Researcher: The target is bacterial dihydropteroate synthase: MLEFAPEYLKVVLIGNEYDFKNLAKELKNFQNLKGLAVKIVETVYRYKRENFKITYNRKVLPLGLKTYVMGILNVTPDSFSDGGEAFDTAKAVDKALKLIQEGADIIDIGGESTRPGAKPVSAEEELKRVLPVVKELKRELERQKLDKVWISVDTYKGEVANAVLQEGADIINDISGLTFDPKMVDVVVKHQAPVVVNHIKGTPQTWREMVISYDDVVGEIIRFWEERINLLMERGYDDRNKIICDPGIGFGKLPEHNVEILKRFREFKTIGQPLMVGVSRKSFIGEIYKLLLQKETKPKERLFGSLAALAPAVEGGAHIVRVHDVAPTKEFLAVLDSIRTYDPYYFG

The starting design is an 88-residue minibinder: MSEEDVKRLRRRLLPFLLRFKMDNPNREISLARDPETGDFYLIVDVFDEDGNLIDTQTYNLSSDDVEVRVIGERDGRLEILLPIPRVR

Here is the predicted structure of the unmutated complex.
């Protein structure tokens, strides 16, 4: 039998929190193990964090006691019946207000499709689609005294991010994790804006041609996030608690990778950041239906599968869920969060 | 002084090292320190069925590339993974 020496020795240490603190104290006695000691203490601390607070634009988003719902608002041509040159800003804002009425805490506005094989859109065209919606939604939220709702914009382009942040957007949701546009880091730092760092491998334009493989999908995602966080902090970002980490279900991943991410979701608590997940209507759910139920489905027919996929992520520590179906998701989370947070031995 | 420090660290790590031995009966693992750099290494000696040494693998515990991740929690105990990079 051929054996190759592994590139890493995988050591698993088992102990309670005090065992690891004591180990770190012993390691600190050795100059060349102080770095490891610090990493152990930080990792235990990060894993044990349950609550985060994001403050921006005089709003506060207290994460940890309930799961927050980010409602998807697409302002792409396939989101409007006419597909013409102008988008109806009023219809988009009405859709956003409906999602808010259904219980969305955050509205995520996107002007470019990220489906496999989607054609890129220029920054000018993307702005034409999203900027009027951001402006009008911001105005309506203030007028209706719903301004505790957060506005997120789904873009990887620094120019788009800069413009929407100037007009009152609260979060930049970057599917590229700040990797597609080198200007994005500078824009996010300039505004000190909350940002979603989504893990991606490849691009929507290259996925069909790629051989997609991972040695350890969860480990690779954590390393990607850490690199992105370090870059932001090196460039002068003020508060790492405003960096939201998303494992990027379906962004350069085979169906089995998506399942593995969800099964192992609790391991992402290692990062010590707010966590977001988006599973809504995604194709891996459709592939499971096809394989196990012999059922072909359109995305809108995947509600129950989408909710089932959310459960392990929320149990594993996801703070924000990105969904199309806000009302059903709110009902699901009301029960799930009540069970998750129940303490039969506590009365306070 | 440094020899005494290595002995103390080895005793502290002994439960973890013994678990490795139990899970890998054809291997021996030991802790070593380079006296010039001060770096610590885990050394894995690989033996064949007849007890002959067939390979030695060296892993740098002092490397800045050692990652630390929690991979599980059970009964108030954490499972922490350290992927320690190979030197050779």
């Amino acid at each position: 039998m051929l054996e190759f020496a592994p590139e890493y020795l995988k050591v698993v240490l088992i102990g309670n929190e005090y065992d690891f603190k004591n180990l770190a104290k012993e390691l600190k006695n050795f100059q060349n193990l102080k770095g490891l000691a610090v990493k152990i203490v930080e990792t235990v601390y990060r894993y044990k964090r349950e609550n985060f607070k994001i403050t921006y634009n005089r709003k506060v988003l207290p994460l940890g006691l309930k799961t927050y719902v980010m409602g998807i608002l697409n302002v792409t041509p396939d989101s409007f019946s006419d597909g013409g040159e102008a988008f109806d800003t009023a219809k988009a804002v009405d859709k956003a207000l409906k999602l808010i009425q259904e219980g969305a805490d955050i509205i995520d506005i996107g002007g470019e499709s990220t489906r496999p094989g989607a054609k890129p859109v220029s920054a000018e065209e993307e702005l034409k689609r999203v900027l009027p919606v951001v402006k009008e939604l911001k105005r309506e939220l203030e007028r209706q005294k719903l301004d505790k709702v957060w506005i997120s914009v789904d873009t990887y382009k620094g120019e788009v991010a800069n413009a929407v942040l100037q007009e009152g957007a609260d979060i930049i949701n970057d599917i590229s994790g700040l990797t597609f546009d080198p200007k994005m880091v500078d824009v996010v730092v300039k505004h000190q804006a909350p940002v979603v760092v989504n893990h991606i491998k490849g691009t929507p334009q290259t996925w069909r041609e790629m051989v997609i493989s991972y040695d350890d999908v969860v480990g690779e995602i954590i390393r990607f996030w850490e690199e992105r966080i370090n870059l932001l902090m090196e460039r002068g970002y003020d508060d790492r608690n405003k960096i939201i980490c998303d494992p990027g279900i379906g962004f350069g991943k085979l169906p089995e990778h998506n399942v593995e991410i969800l099964k192992r979701f609790r391991e992402f608590k290692t990062i010590g950041q707010p966590l977001m997940v988006g599973v809504s209507r995604k194709s891996f759910i459709g592939e499971i239906y096809k394989l196990l139920l012999q059922k072909e489905t359109k995305p809108k027919e995947r509600l129950f599968g989408s909710l089932a996929a959310l459960a392990p992520a929320v149990e594993g520590g996801a703070h924000i869920v990105r969904v199309h179906d806000v009302a059903p998701t709110k009902e699901f989370l009301a029960v799930l969060d009540s069970i998750r947070t129940y303490d039969p031995y506590y009365f306070g | 002084m440094s020899e005494e420090d290595v002995k103390r660290l080895r005793r502290r790590l002994l439960p973890f090292l013994l678990r490795f031995k139990m899970d890998n009966p054809n291997r021996e693992i030991s802790l070593a320190r380079d006296p010039e750099t001060g770096d610590f290494y885990l050394i894995v000696d690989v033996f064949d069925e007849d007890g002959n040494l067939i390979d030695t693998q060296t892993y740098n515990l002092s490397s800045d590339d050692v990652e630390v991740r929690v991979i599980g929690e059970r009964d108030g105990r954490l499972e922490i993974l350290l992927p320690i990079p190979r030197v050779r």

Where do they meet?

Modeller: The binder's last strand pairs with target residues E7 to G15. Its first helix rests on target E26 and F30, and its fourth strand runs past target T43, Y47 and a charged patch including D216 and R223. All structures and binding effects here are computed, not measured.

Researcher: What does a trial of V44W, L61I, R69K and I84K do?

Modeller: Originally, binder V44 touches target L9, L61 meets target L33 and L36, and R69 forms a salt bridge with target D216. Binder I84 touches target V11 and pairs with target L9's backbone. Predicted binding is greatly reduced. Binder W44, I61 and K69 keep those partners, but K84 loses both. Charge in a nonpolar spot may disrupt the strand pairing, though no mutation is isolated.

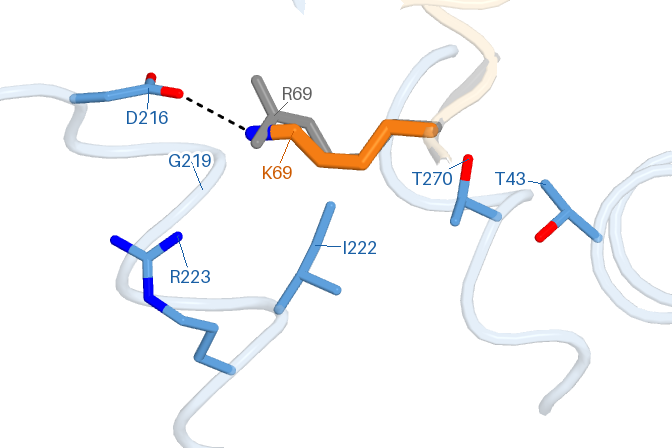
R69K near target D216 and R223, with the old side chain gray, the new one orange and target residues blue. Throughout, dashed lines are the polar contacts of just the one model drawn; some don't hold up in repeat predictions, and the text doesn't count them.

Researcher: And R77K alone?

Modeller: Binder R77 lies against target I14 and G15. Predicted binding is essentially unchanged, so the starting design remains the parent sequence. Lysine keeps both contacts, suggesting that either long side chain serves.

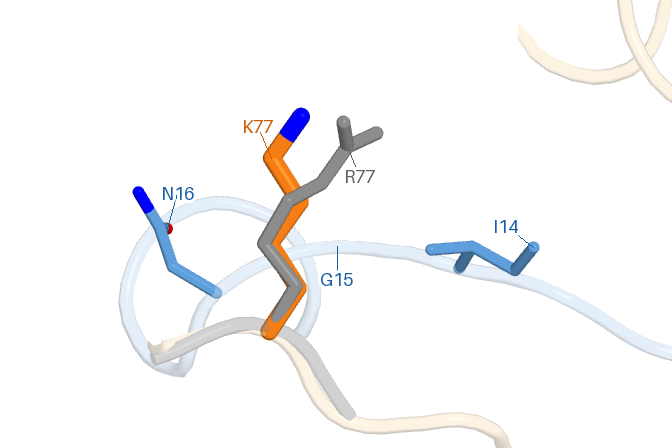
R77K beside target I14, G15 and N16.

Researcher: What about D65E, V70D, I71M and L78M?

Modeller: Binder D65 grazes target K39, V70 touches target Y47, I71 meets target V12 and E267, and L78 rests on target V44, Y47 and K48. The set sharply reduces predicted binding. Binder M71 loses target E267 and M78 loses target K48, while D70 stays against target Y47. Partly burying that carboxylate may be costly, but the other mutations could contribute.

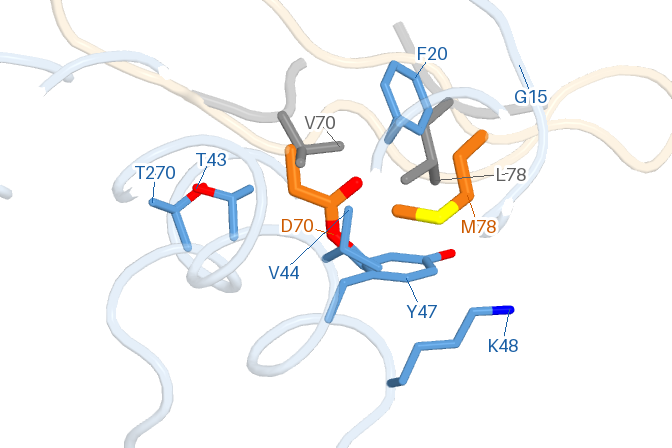
L78M and V70D near target V44, Y47 and K48.

Researcher: How does F16L fare?

Modeller: Binder F16, in the first helix, only brushes target L13. Predicted binding is improved, and this becomes the parent sequence. Leucine nestles among target L13, D19, F20 and L23, and its backbone hydrogen-bonds to that of target I14. The smaller side chain probably lets the helix settle closer, consistent with added contacts from binder L9 and R12.

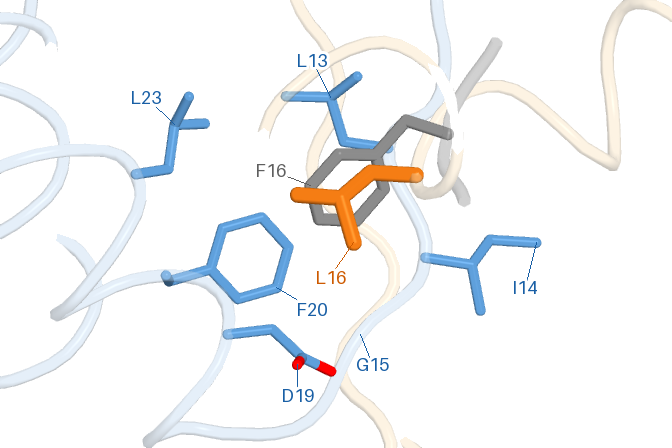
F16L among target L13, D19, F20 and L23, with the old binder overlaid on the new pose.

Researcher: What follows from L18G, R77K, P83R and I84V?

Modeller: Binder L18 has no lasting target contact, R77 touches target I14 and G15, P83 meets target Y8, and I84 meets target L9 and V11. Together they improve predicted binding, and all four join the parent sequence. Binder R83 touches target Y8 and K10, despite nearing the like-charged target R223, and V84 keeps its backbone bond. Arginine may suit the strand better than proline, but its effect isn't separated from the others.

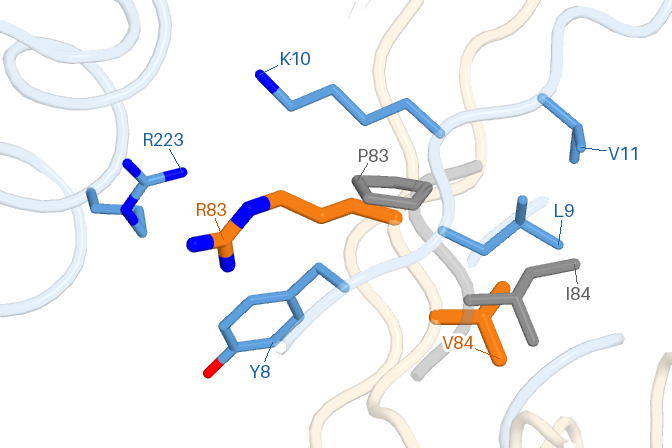
P83R and I84V with target Y8 to V11 and R223.

Researcher: What if V84I restores the isoleucine?

Modeller: Binder V84 pairs with target L9's backbone. Predicted binding stays about level, so valine remains. Isoleucine keeps the bond and adds packing on the same residue, to little effect. I84V therefore seems unlikely to explain the preceding gain.

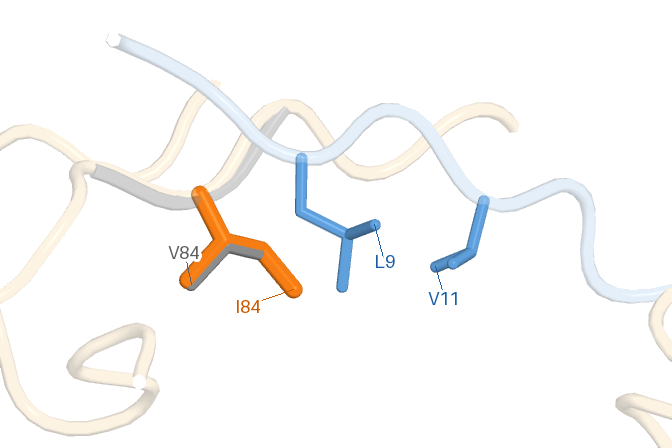
V84I beside target L9 and V11.

Researcher: How about R8V, G72M, E79K and P85D?

Modeller: Binder R8 forms a salt bridge with target E26, and P85 rests on target Y8. Binder G72 skims target Y47, as E79 does target V12 to I14. There is a large reduction in predicted binding. Binder K79 now leans on target V12 and I14, but V8 and M72 hold nothing, and D85 scarcely reaches target Y8. Losing the salt bridge and the proline's packing could both matter.

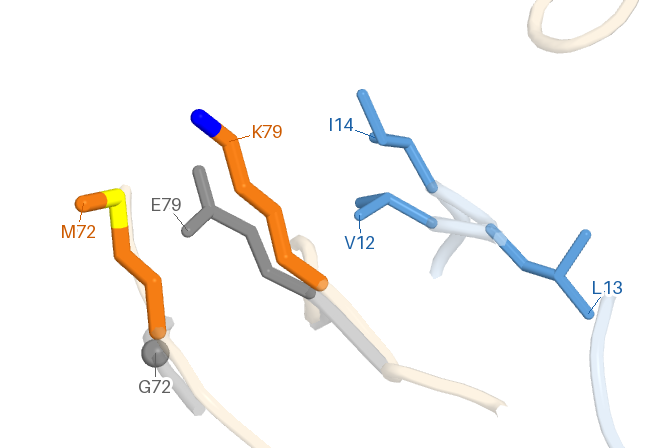
E79K and G72M, shown with target V12, L13 and I14.

Researcher: And R33Y?

Modeller: Binder R33, in the first strand, makes no stable contact with the target. Predicted binding is about the same, and the mutation isn't kept. Tyrosine finds no partner either, which probably explains it.

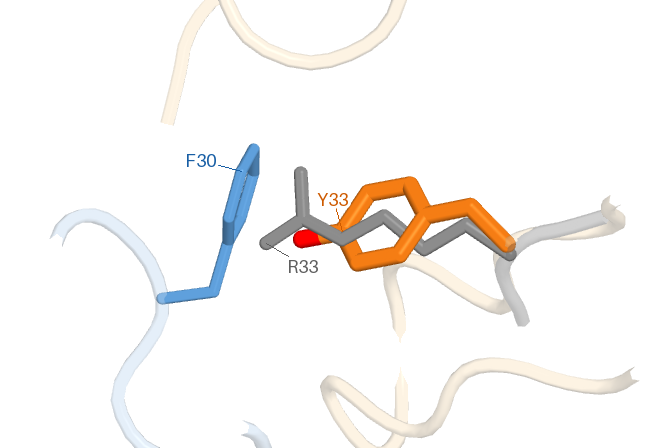
R33Y, shown with target F30.

Researcher: What does R12E do?

Modeller: Binder R12 lies against target N22 and E26. The swap leaves predicted binding effectively unchanged, so arginine stays. Glutamate keeps both contacts and adds target L23, suggesting that packing matters more than charge here.

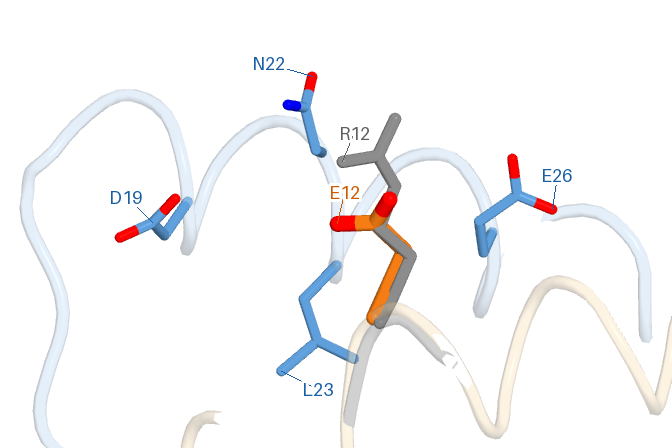
R12E near target N22, L23 and E26.

Researcher: What about a trial of R8E, L9M, E79D and V84I?

Modeller: Binder R8 pairs with target E26, and binder L9 touches target L27 and F30. Binder E79 grazes the target strand, and V84 bonds to target L9. Predicted binding is reduced. Binder M9 and I84 keep their partners and D79 touches target V12, but E8 loses the salt bridge. Repulsion from target E26 is plausible, although position 8 never changes alone.

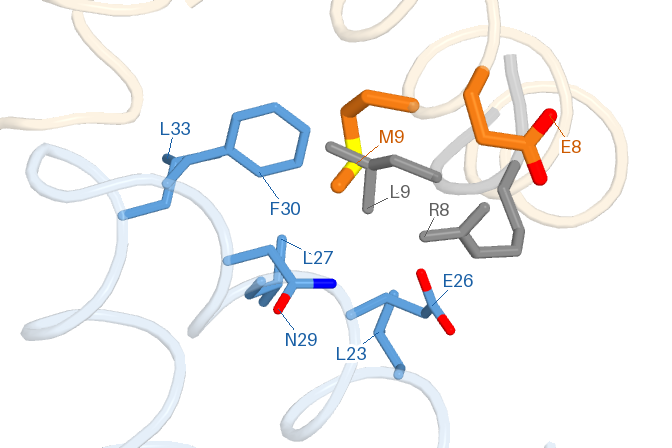
L9M and R8E near target E26, L27 and F30.

Researcher: And M22E, Q57E, K77R and V84I?

Modeller: Binder M22 and Q57 have no persistent target contacts in the parent sequence, while K77 touches target I14 and G15 and V84 bonds to target L9. Predicted binding holds steady, and none is carried forward. Binder R77 and I84 retain those contacts, E22 stays free and E57 just brushes target P6. These mutations appear either conservative or peripheral.

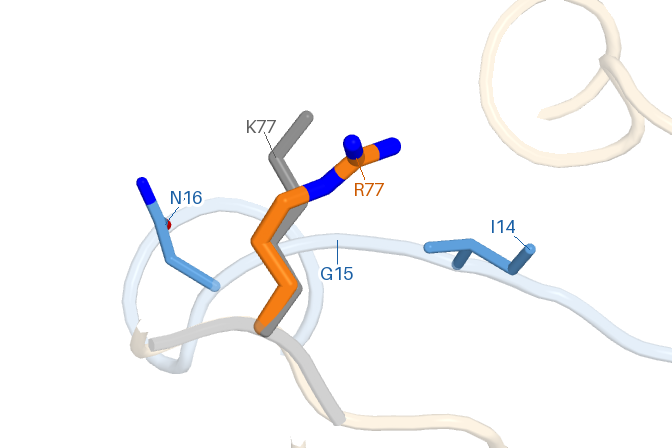
K77R beside target I14, G15 and N16.

Researcher: What happens with M1Q, D5F, I29V and R88Y?

Modeller: Binder M1 and D5 touch target F30, I29 skims target L9 and V11, and R88 forms a salt bridge with target E7. This combination reduces predicted binding. Binder F5 still meets target F30, Q1 and V29 have no firm contact, and Y88 trades the salt bridge for a hydrogen bond and packing. Losses at either end of the binder may be responsible.

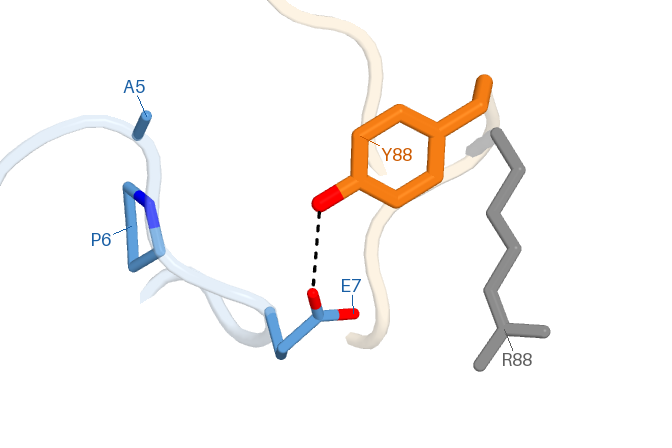
R88Y near target A5, P6 and E7.

Researcher: How do Y59L, R69E, K77E and L78V fare?

Modeller: Binder Y59 touches target Y8 and L9, and R69 forms salt bridges with target D216 and E267. Binder K77 meets target I14 and G15, and L78 sits against target F20, V44 and Y47. Predicted binding is reduced. Binder E77 keeps its contacts, but L59 loses target Y8, E69 faces two acids, and V78 retains only its backbone bond. Repulsion and lost nonpolar packing are both likely costs, in unknown proportion.

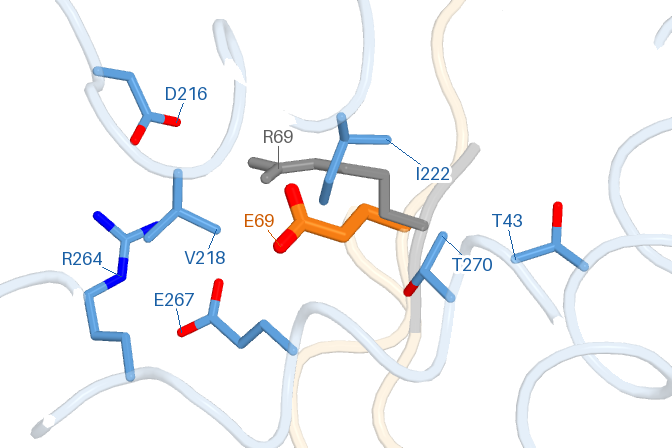
R69E among target D216, R264, E267 and T270.

Researcher: And L9P, D65N, K77R and L82I?

Modeller: Binder L9 rests on target L27 and F30, D65 grazes target K39, K77 meets target I14 and G15, and L82 touches target V11 and L13. The result is reduced predicted binding. Binder N65 and R77 sit much as before, while I82 shifts some packing from target V11 to L36. Binder P9 loses contact, and nearby D5 and V6 leave target F30. Proline may distort the helix, though this trial doesn't isolate it.

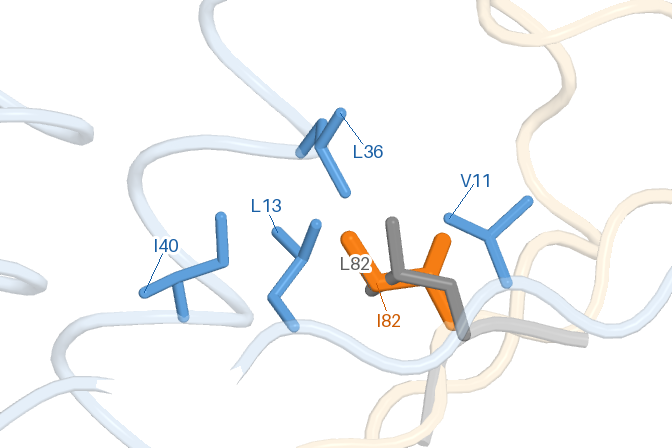
L82I among target V11, L13, L36 and I40.

Researcher: Which design is best overall?

Modeller: The one carrying F16L, L18G, R77K, P83R and I84V. Its modelled interface is confident, and predicted binding is greatly improved over the start: MSEEDVKRLRRRLLPLLGRFKMDNPNREISLARDPETGDFYLIVDVFDEDGNLIDTQTYNLSSDDVEVRVIGERDGKLEILLRVPRVR

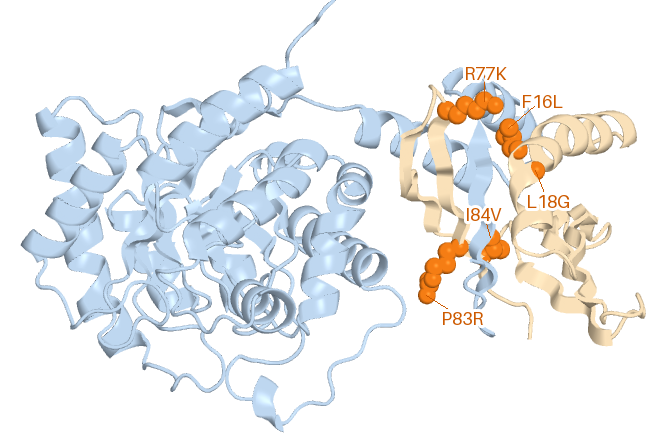
The final complex, with the target pale blue, the binder pale orange and side chains that differ from the start as orange spheres.

Researcher: So what does this target want from a binder?

Modeller: The predictions favor a strand that pairs with the target's backbone through binder positions 78, 80, 82, 84 and 86, alongside a closely fitting helix. The clearest single lesson is leucine rather than phenylalanine at binder 16, against target L13, F20 and L23.

Grouped mutations give less certain support to leucine at binder 9 and 78, valine at 70, proline at 85, and arginines at 8, 69 and 88 facing target acids. Binder 77 accepts lysine or arginine, 84 valine or isoleucine, and 12 and 33 tolerate the swaps tried. The predictions lean against charge at binder 70 or 84, acids at 8 or 69, a shorter side chain at 78, and proline at 9.